User: A phenylalanine on a strand, in a site it shares with a tryptophan, a methionine and several lysines, marks the surface to be bound. The target is a C-type lectin domain-containing protein from Salmoninae, and the binder is a 75-residue minibinder.

Target: MHSIIAGKTTNISEKFILSNKTMTWDEGQSYCRQHYTDLASVRNLAESMKIGNIVPKGSWVWIGLFRDWSWSDQSNSSFRYWRSGTPNNRYGNCVSVFDKSGKWADYKCETKHPFCCFSGD

Starting binder: SLEEEQEDLALFEDAAEGLKESVRDFRKKIKKKGKPSEQDLDMYAFLIETHAEVVQIAAQQRAIVERLEAEEAAQ

The two are predicted to dock like this:
């Protein structure tokens, strides 16, 4: 009996996946948990810019940060990359990334945005 | 590692170029309007500031990469 190893690569890497749909933050979280791992966490500048690189021009995309500033996947990252003048509690409790910049702003969680999932190997 | 730093450099340079294009495109957008709103001017300033910041980040990363490349070549 001969078995074939049919598995994923042994190299563990983070993959950021842009949705092709717009949803509220909670809906996006549920979608990512069902189909991938969770909404994306961001640990450093390079990761924020990787997300920014896949965001459509002029658009905001949900990531996993929410108030009181916790990551959806329970990451303990303290990295922040706020747009000047944010966070501002008047806007909301959920966080989006703006296109190539990778900069963050807070929005009402009921806003429908595209969203970024994380898929771990 | 040198490879990881080179990957970051490429990413930062691509982001800087993308932001340069976004500044150009947004300037054309507000010029077409004739009377830019306060929100338009705020967004334009944000793009300009962010582009300048990312250019500096890329320059700092390039210095790191060049130093590491020189060290590897000397081994």
């Amino acid at each position: 009996m001969h078995s074939i190893i049919a598995g994923k690569t042994t190299n563990i890497s983070e993959k950021f996946i842009l949705s092709n749909k717009t949803m509220t933050w909670d809906e996006g979280q549920s979608y990512c948990r069902q189909h991938y791992t969770d909404l994306a966490s961001v640990r450093n500048l390079a990761e924020s810019m990787k997300i920014g690189n896949i965001v459509p021009k002029g658009s905001w995309v949900w990531i996993g940060l929410f108030r009181d500033w916790s990551w959806s996947d329970q990451s303990n990252s303290s990295f922040r990359y706020w747009r000047s003048g944010t966070p501002n509690n008047r806007y909301g409790n959920c966080v989006s990334v703006f296109d190539k910049s990778g900069k963050w702003a807070d929005y009402k969680c009921e806003t429908k945005h595209p969203f970024c999932c994380f898929s771990g190997d | 590692s040198l490879e990881e730093e080179q990957e970051d450099l490429a990413l930062f340079e691509d982001a800087a170029e993308g932001l340069k294009e976004s500044v150009r495109d947004f300037r054309k957008k507000i010029k077409k309007k004739g009377k830019p709103s306060e929100q338009d001017l705020d967004m334009y300033a944000f793009l300009i500031e962010t582009h300048a910041e990312v250019v500096q980040i890329a320059a700092q990363q390039r210095a790191i990469v060049e130093r590491l490349e020189a060290e590897e070549a000397a081994q």

How do the two meet?

Expert: All structures and effects here come from computation, not from experiment. The binder's second helix sets M43, F46 and L47 against that phenylalanine, target F98, while its first helix lays L11 and F12 over target A46 and M49. Binder D25, D42 and E53 form salt bridges with target K57, R83 and K103, respectively.

User: In the first round, is binding enhanced by T to V at position 50?

Expert: Yes, predicted binding is enhanced, and this variant becomes the current lead. On the second helix, valine rests against target S101 and K103, as threonine does. Binder F46 also gains contact with target W60, and binder I57 with target M49. Replacing a hydroxyl with a methyl keeps the shape and may better suit the hydrocarbon stem of the lysine.

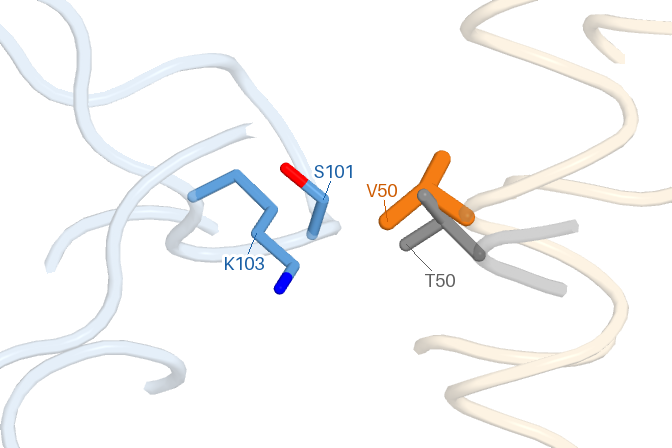
T to V at position 50 beside target S101 and K103, with the old side chain gray, the new one orange and target residues blue. Each close-up shows one of several predicted models, with close polar atoms joined by dashes; the description keeps to bonds found in a majority of the models.

User: Does the binder attach better after F to Y at position 12, D to F at 14 and A to E at 63?

Expert: Yes, it is predicted to attach better, and all three edits carry forward. Binder D14 has no steady partner, whereas F14 lies against target N53 and K100. Binder Y12 keeps target M49 but loses A46 in this model, binder I57 loses target M49, and position 63 stays out of contact. The new ring plausibly buries more surface, though its share cannot be separated.

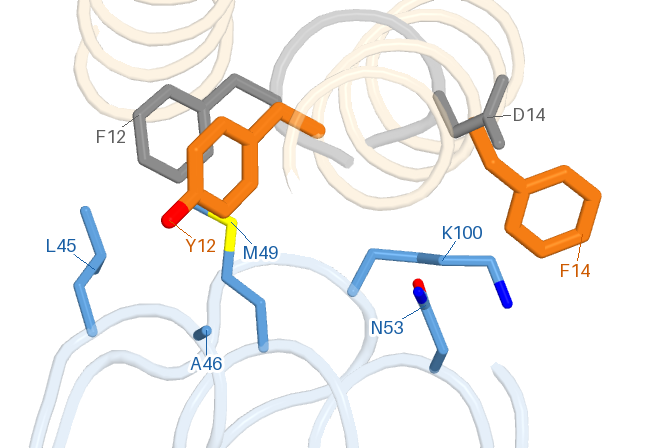
F to Y at position 12 and D to F at 14, with target L45, A46, M49, N53 and K100.

User: Is binding impaired by L to A at position 11, D to P at 42 and F to Y at 46?

Expert: Yes, predicted binding is severely impaired, so the current lead stays. The variant has no reliable placement. In the lead, binder L11 covers target A46, M49 and K50, binder D42 pairs with target R83, and binder F46 nestles among target W60, R83, F98 and K103. Lost bulk, lost charge, a helical proline or an added hydroxyl could each contribute.

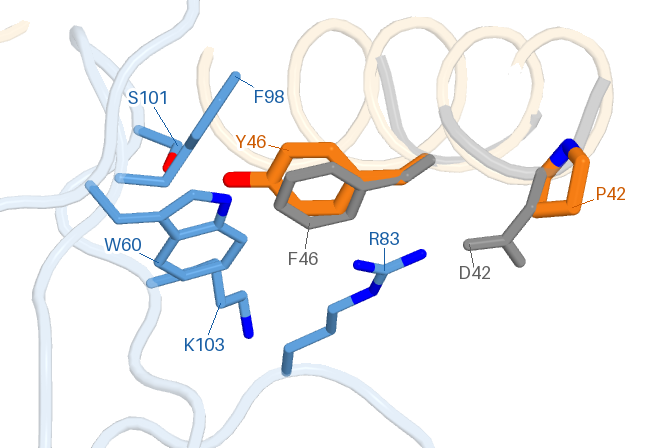
F to Y at position 46 and D to P at 42, overlaid on the earlier pose with target W60, R83, F98, S101 and K103.

User: Is binding enhanced by M to I at position 43?

Expert: No, predicted binding is greatly diminished, and the edit is dropped. Binder M43 only grazes target F98, yet with isoleucine no dependable complex emerges. So light a contact hardly explains this; perhaps a branched side chain fits the helix less well than flexible methionine.

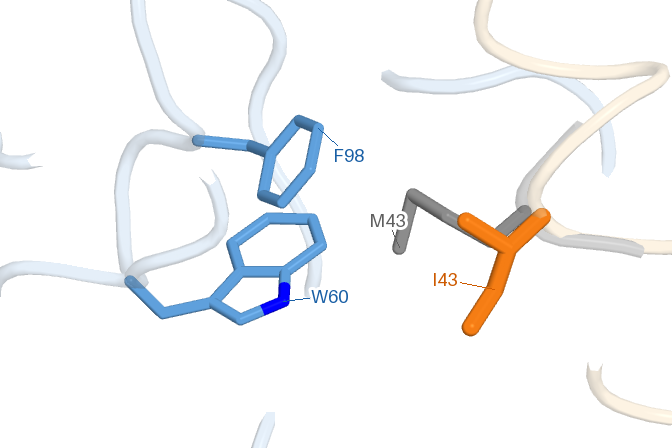
M to I at position 43, with target W60 and F98.

User: Does it attach better after L to S at position 11 and F to D at 14?

Expert: No, it is expected to attach far less well, and neither edit is kept. The lead's L11 and F14 together cover target A46, M49, K50, N53 and K100. Small polar replacements probably strip the first helix of that packing, and the variant's position is unresolved.

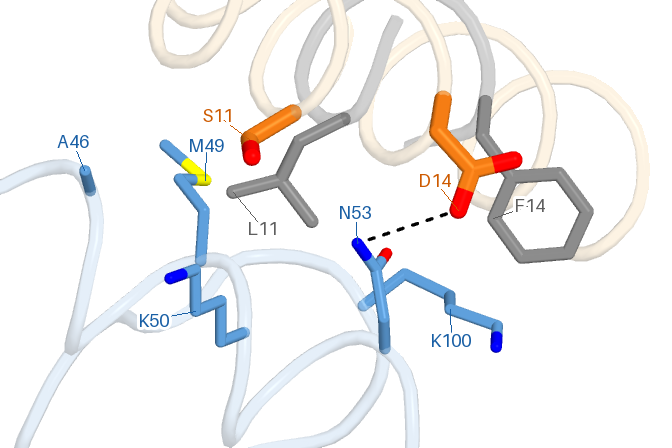
L to S at position 11 and F to D at 14, with target A46, M49, K50, N53 and K100.

User: Is binding impaired by E to K at position 17 and A to P at 52?

Expert: Not at all; computed binding is enhanced, making this the current lead. Neither position steadily touches the target before or after, while binder L11 trades target A46 for N53. Proline might bend the second helix, but the contacts do not explain the gain.

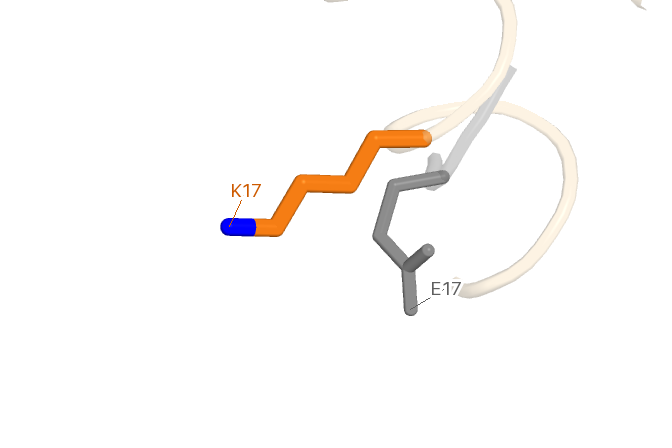
E to K at position 17, with no target residue near enough to draw.

User: Is binding enhanced by E to Q at position 4?

Expert: No, it is essentially unaltered in the prediction, and the lead stands. Neither side chain finds a lasting partner at the start of the first helix. Binder L11 picks up target A46 and binder Y12 picks up target L45, without evident benefit.

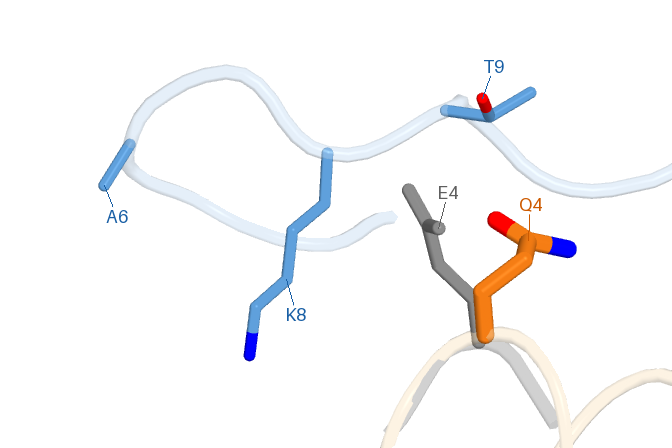
E to Q at position 4, with target A6, K8 and T9.

User: Does it attach better after E to A at position 5 and I to V at 30?

Expert: No, it is modelled to attach about as before, so the edits are left behind. Both first-helix positions lack steady target contacts in either form, which may explain their tolerance. The same extra contacts appear as in the previous round.

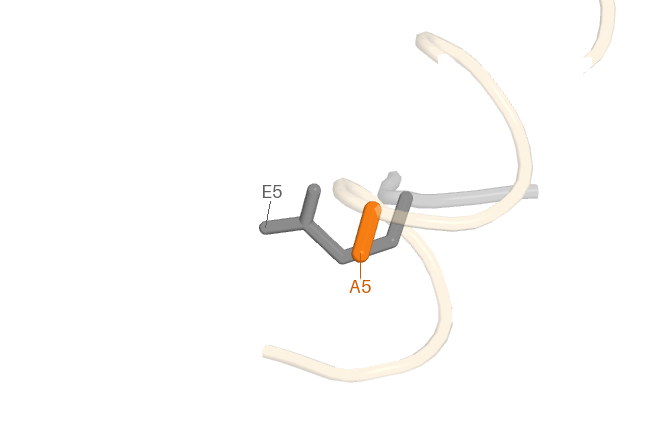
E to A at position 5, with no target residue in drawing range.

User: Is binding impaired by Y to Q at position 12, D to E at 42 and F to L at 46?

Expert: Yes, heavily impaired by prediction, and the lead is unchanged. No trustworthy arrangement is found. The edits remove one ring from target A46 and M49 and another from the patch around target F98, and they lengthen the acid paired with target R83. Lost aromatic packing is a reasonable suspect, but no edit is isolated.

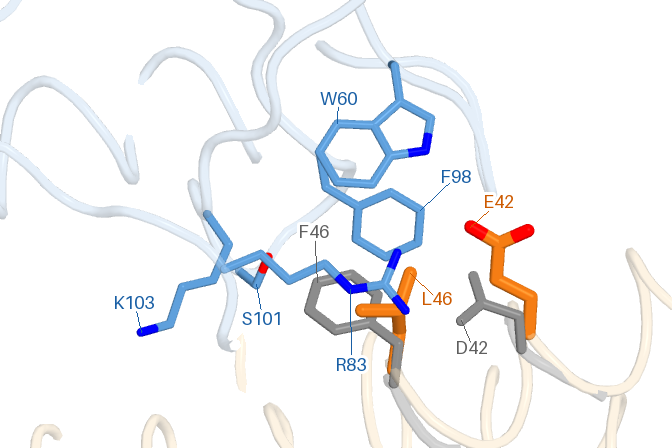
F to L at position 46 and D to E at 42, overlaid on the earlier pose with target W60, R83, F98, S101 and K103.

User: Is binding enhanced by L to E at position 11, A to S at 15 and F to Y at 46?

Expert: No, expected binding is sharply diminished, and the variant is set aside. In the lead, binder L11 meets target M49, K50 and N53, binder A15 meets target K100, and binder F46 covers the target's aromatic patch. Each edit adds a polar group that may be costly to bury, though the placement is too uncertain to show new contacts.

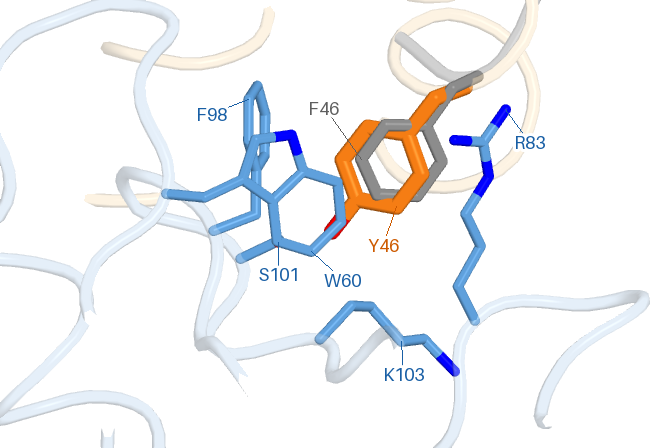
F to Y at position 46, overlaid on the earlier pose with target W60, R83, F98, S101 and K103.

User: Does it attach better after A to F at position 15?

Expert: No, it is predicted to attach much less well, so alanine stays. Binder A15 sits against target K100, and phenylalanine yields no convincing complex. There is probably room beside that loop for a methyl but not a ring.

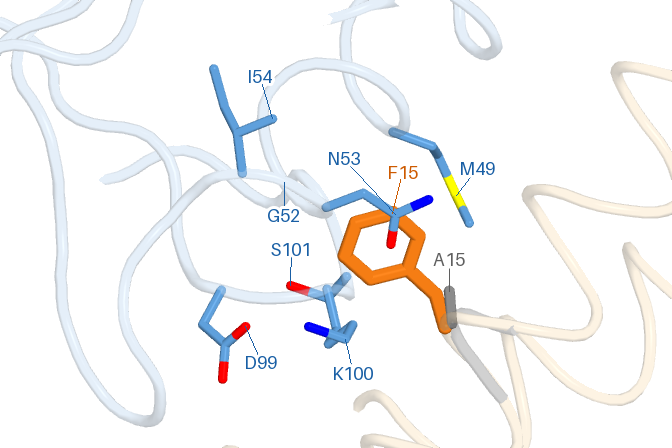
A to F at position 15, overlaid on the earlier pose with target residues including M49, N53 and K100.

User: Is binding impaired by L to Y at position 11 and L to M at 47?

Expert: Yes, modelled binding is strongly impaired, and both leucines remain. Binder Y11 keeps target K50 and makes a backbone hydrogen bond with N53, but loses leucine's packing on M49. Binder M47 still touches target F98, and binder E7 gains a salt bridge to target K50. The new polar contacts may not repay the lost hydrophobic fit, though either edit could be responsible.

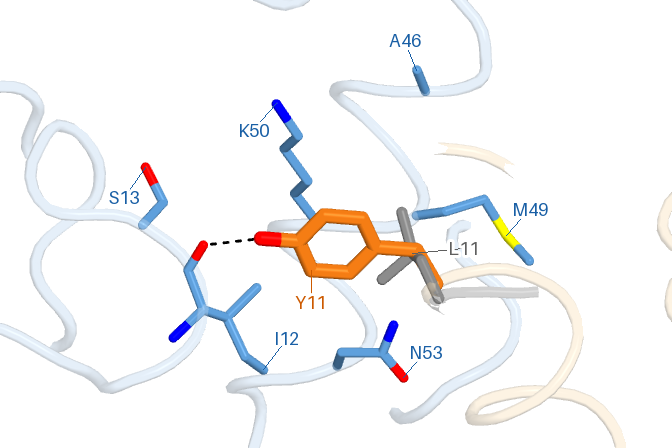
L to Y at position 11, with target residues including A46, M49, K50 and N53.

User: Is binding enhanced by D to M at position 8 and F to Q at 46?

Expert: No, computed binding is greatly diminished, and the lead holds. Methionine cannot keep binder D8's salt bridge to target K8, and glutamine is presumably a poor substitute for a ring against target W60 and F98. The variant cannot be placed with confidence.

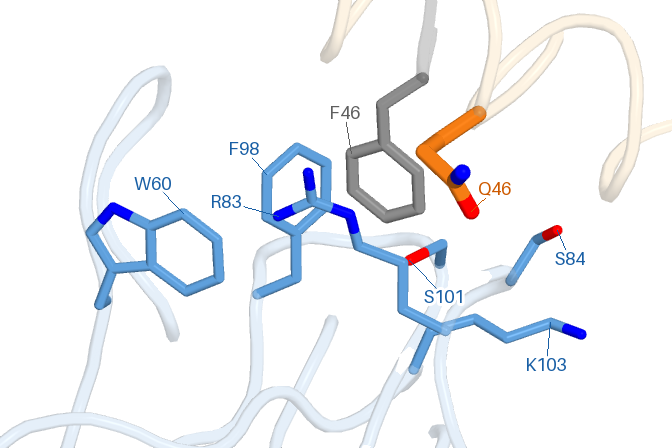
F to Q at position 46, with target W60, R83, S84, F98, S101 and K103.

User: Does it attach better after F to Q at position 26 and D to E at 40?

Expert: No, predicted attachment is about as before, and neither edit is adopted. These positions, one on each helix, make no stable target contact before or after, so the interface likely feels little change.

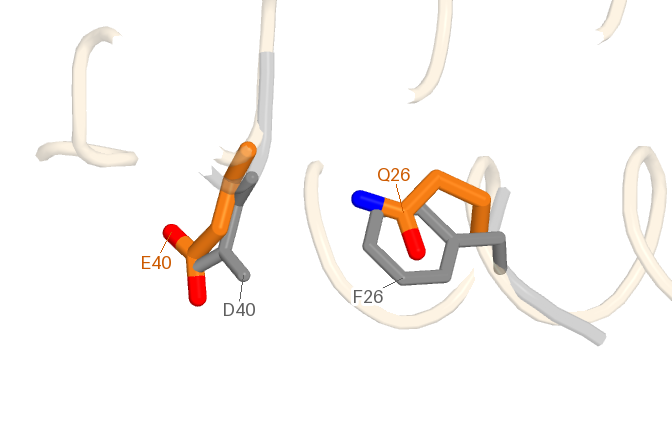
F to Q at position 26 and D to E at 40, with no target residue close enough to show.

User: Is binding impaired by E to D at position 7, D to K at 25 and F to L at 46?

Expert: Yes, it is predicted to be badly impaired, so the lead is retained. Binder K25 puts a positive charge near target K57, where aspartate forms a salt bridge. Binder L46 keeps target W60, R83 and F98 but loses K103, and position 7 remains unengaged. Repulsion and reduced packing may outweigh binder E49's new packing and hydrogen bond with target S84.

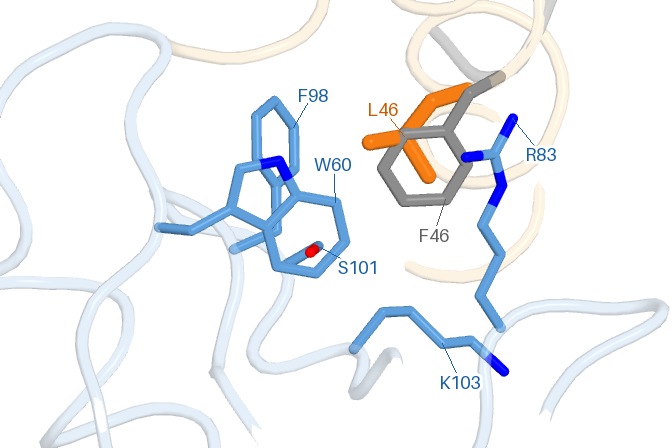
F to L at position 46, with target W60, R83, F98, S101 and K103.

User: Is binding enhanced by Y to L at position 12, A to R at 15 and L to S at 47?

Expert: No, expected binding is much diminished, and nothing carries forward. The modelling settles on no clear complex. Arginine may crowd and repel target K100, serine offers target F98 less surface than leucine, and target A46 and M49 lose their neighbouring ring. These effects cannot be told apart.

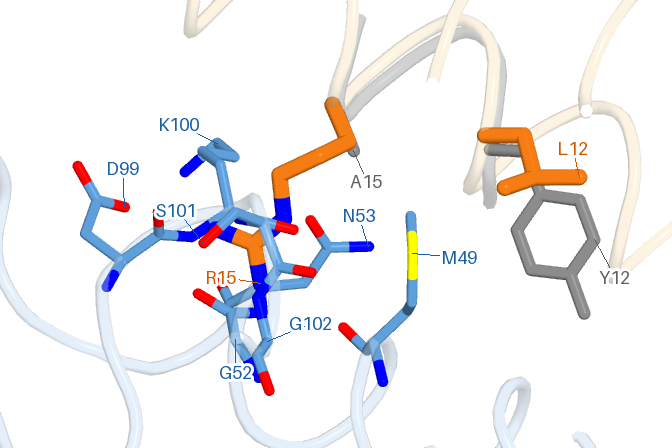
A to R at position 15 and Y to L at 12, overlaid on the earlier pose with target residues including M49, N53 and K100.

User: Which design is best overall?

Expert: The lead from the sixth round, which is predicted to bind far better than the start, with a confidently modelled interface. It carries F to Y at position 12, D to F at 14, E to K at 17, T to V at 50, A to P at 52 and A to E at 63.

Final binder: SLEEEQEDLALYEFAAKGLKESVRDFRKKIKKKGKPSEQDLDMYAFLIEVHPEVVQIAAQQREIVERLEAEEAAQ

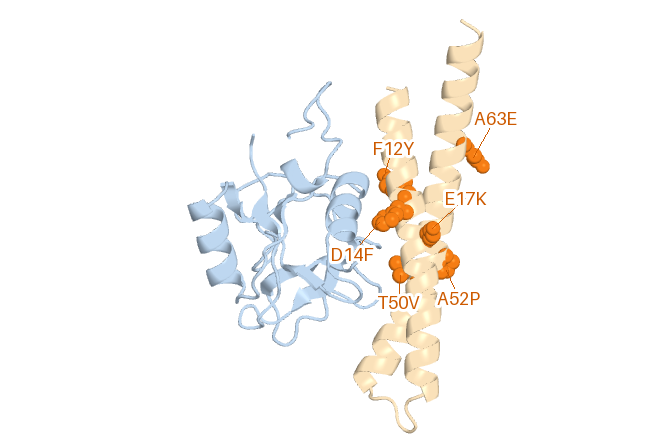
The final complex, with the target pale blue, the binder pale orange and side chains that differ from the start as orange spheres.

User: What does this target want from a binder?

Expert: The predictions favor hydrophobic packing from both helices, supported by acidic residues. On the second helix, that means binder M43, F46 and L47 around target F98, with the ring also reaching target W60, and nonpolar valine at 50 against target S101 and K103. Binder V54 and I57 extend the packing to target M49 and L45.

On the first helix, they favor leucine at 11 and a ring at 12 over target M49, with a ring at 14, small alanine at 15 and leucine at 19 beside target K100. Binder D8, D25, D42 and E53 complement target K8, K57, R83 and K103.

They argue most directly against a bulky ring at binder position 15 and isoleucine at 43. From combined edits, and so less certainly, they also discourage replacing binder L11 or F46, making the packed positions polar, and facing the target's lysines with positive charge.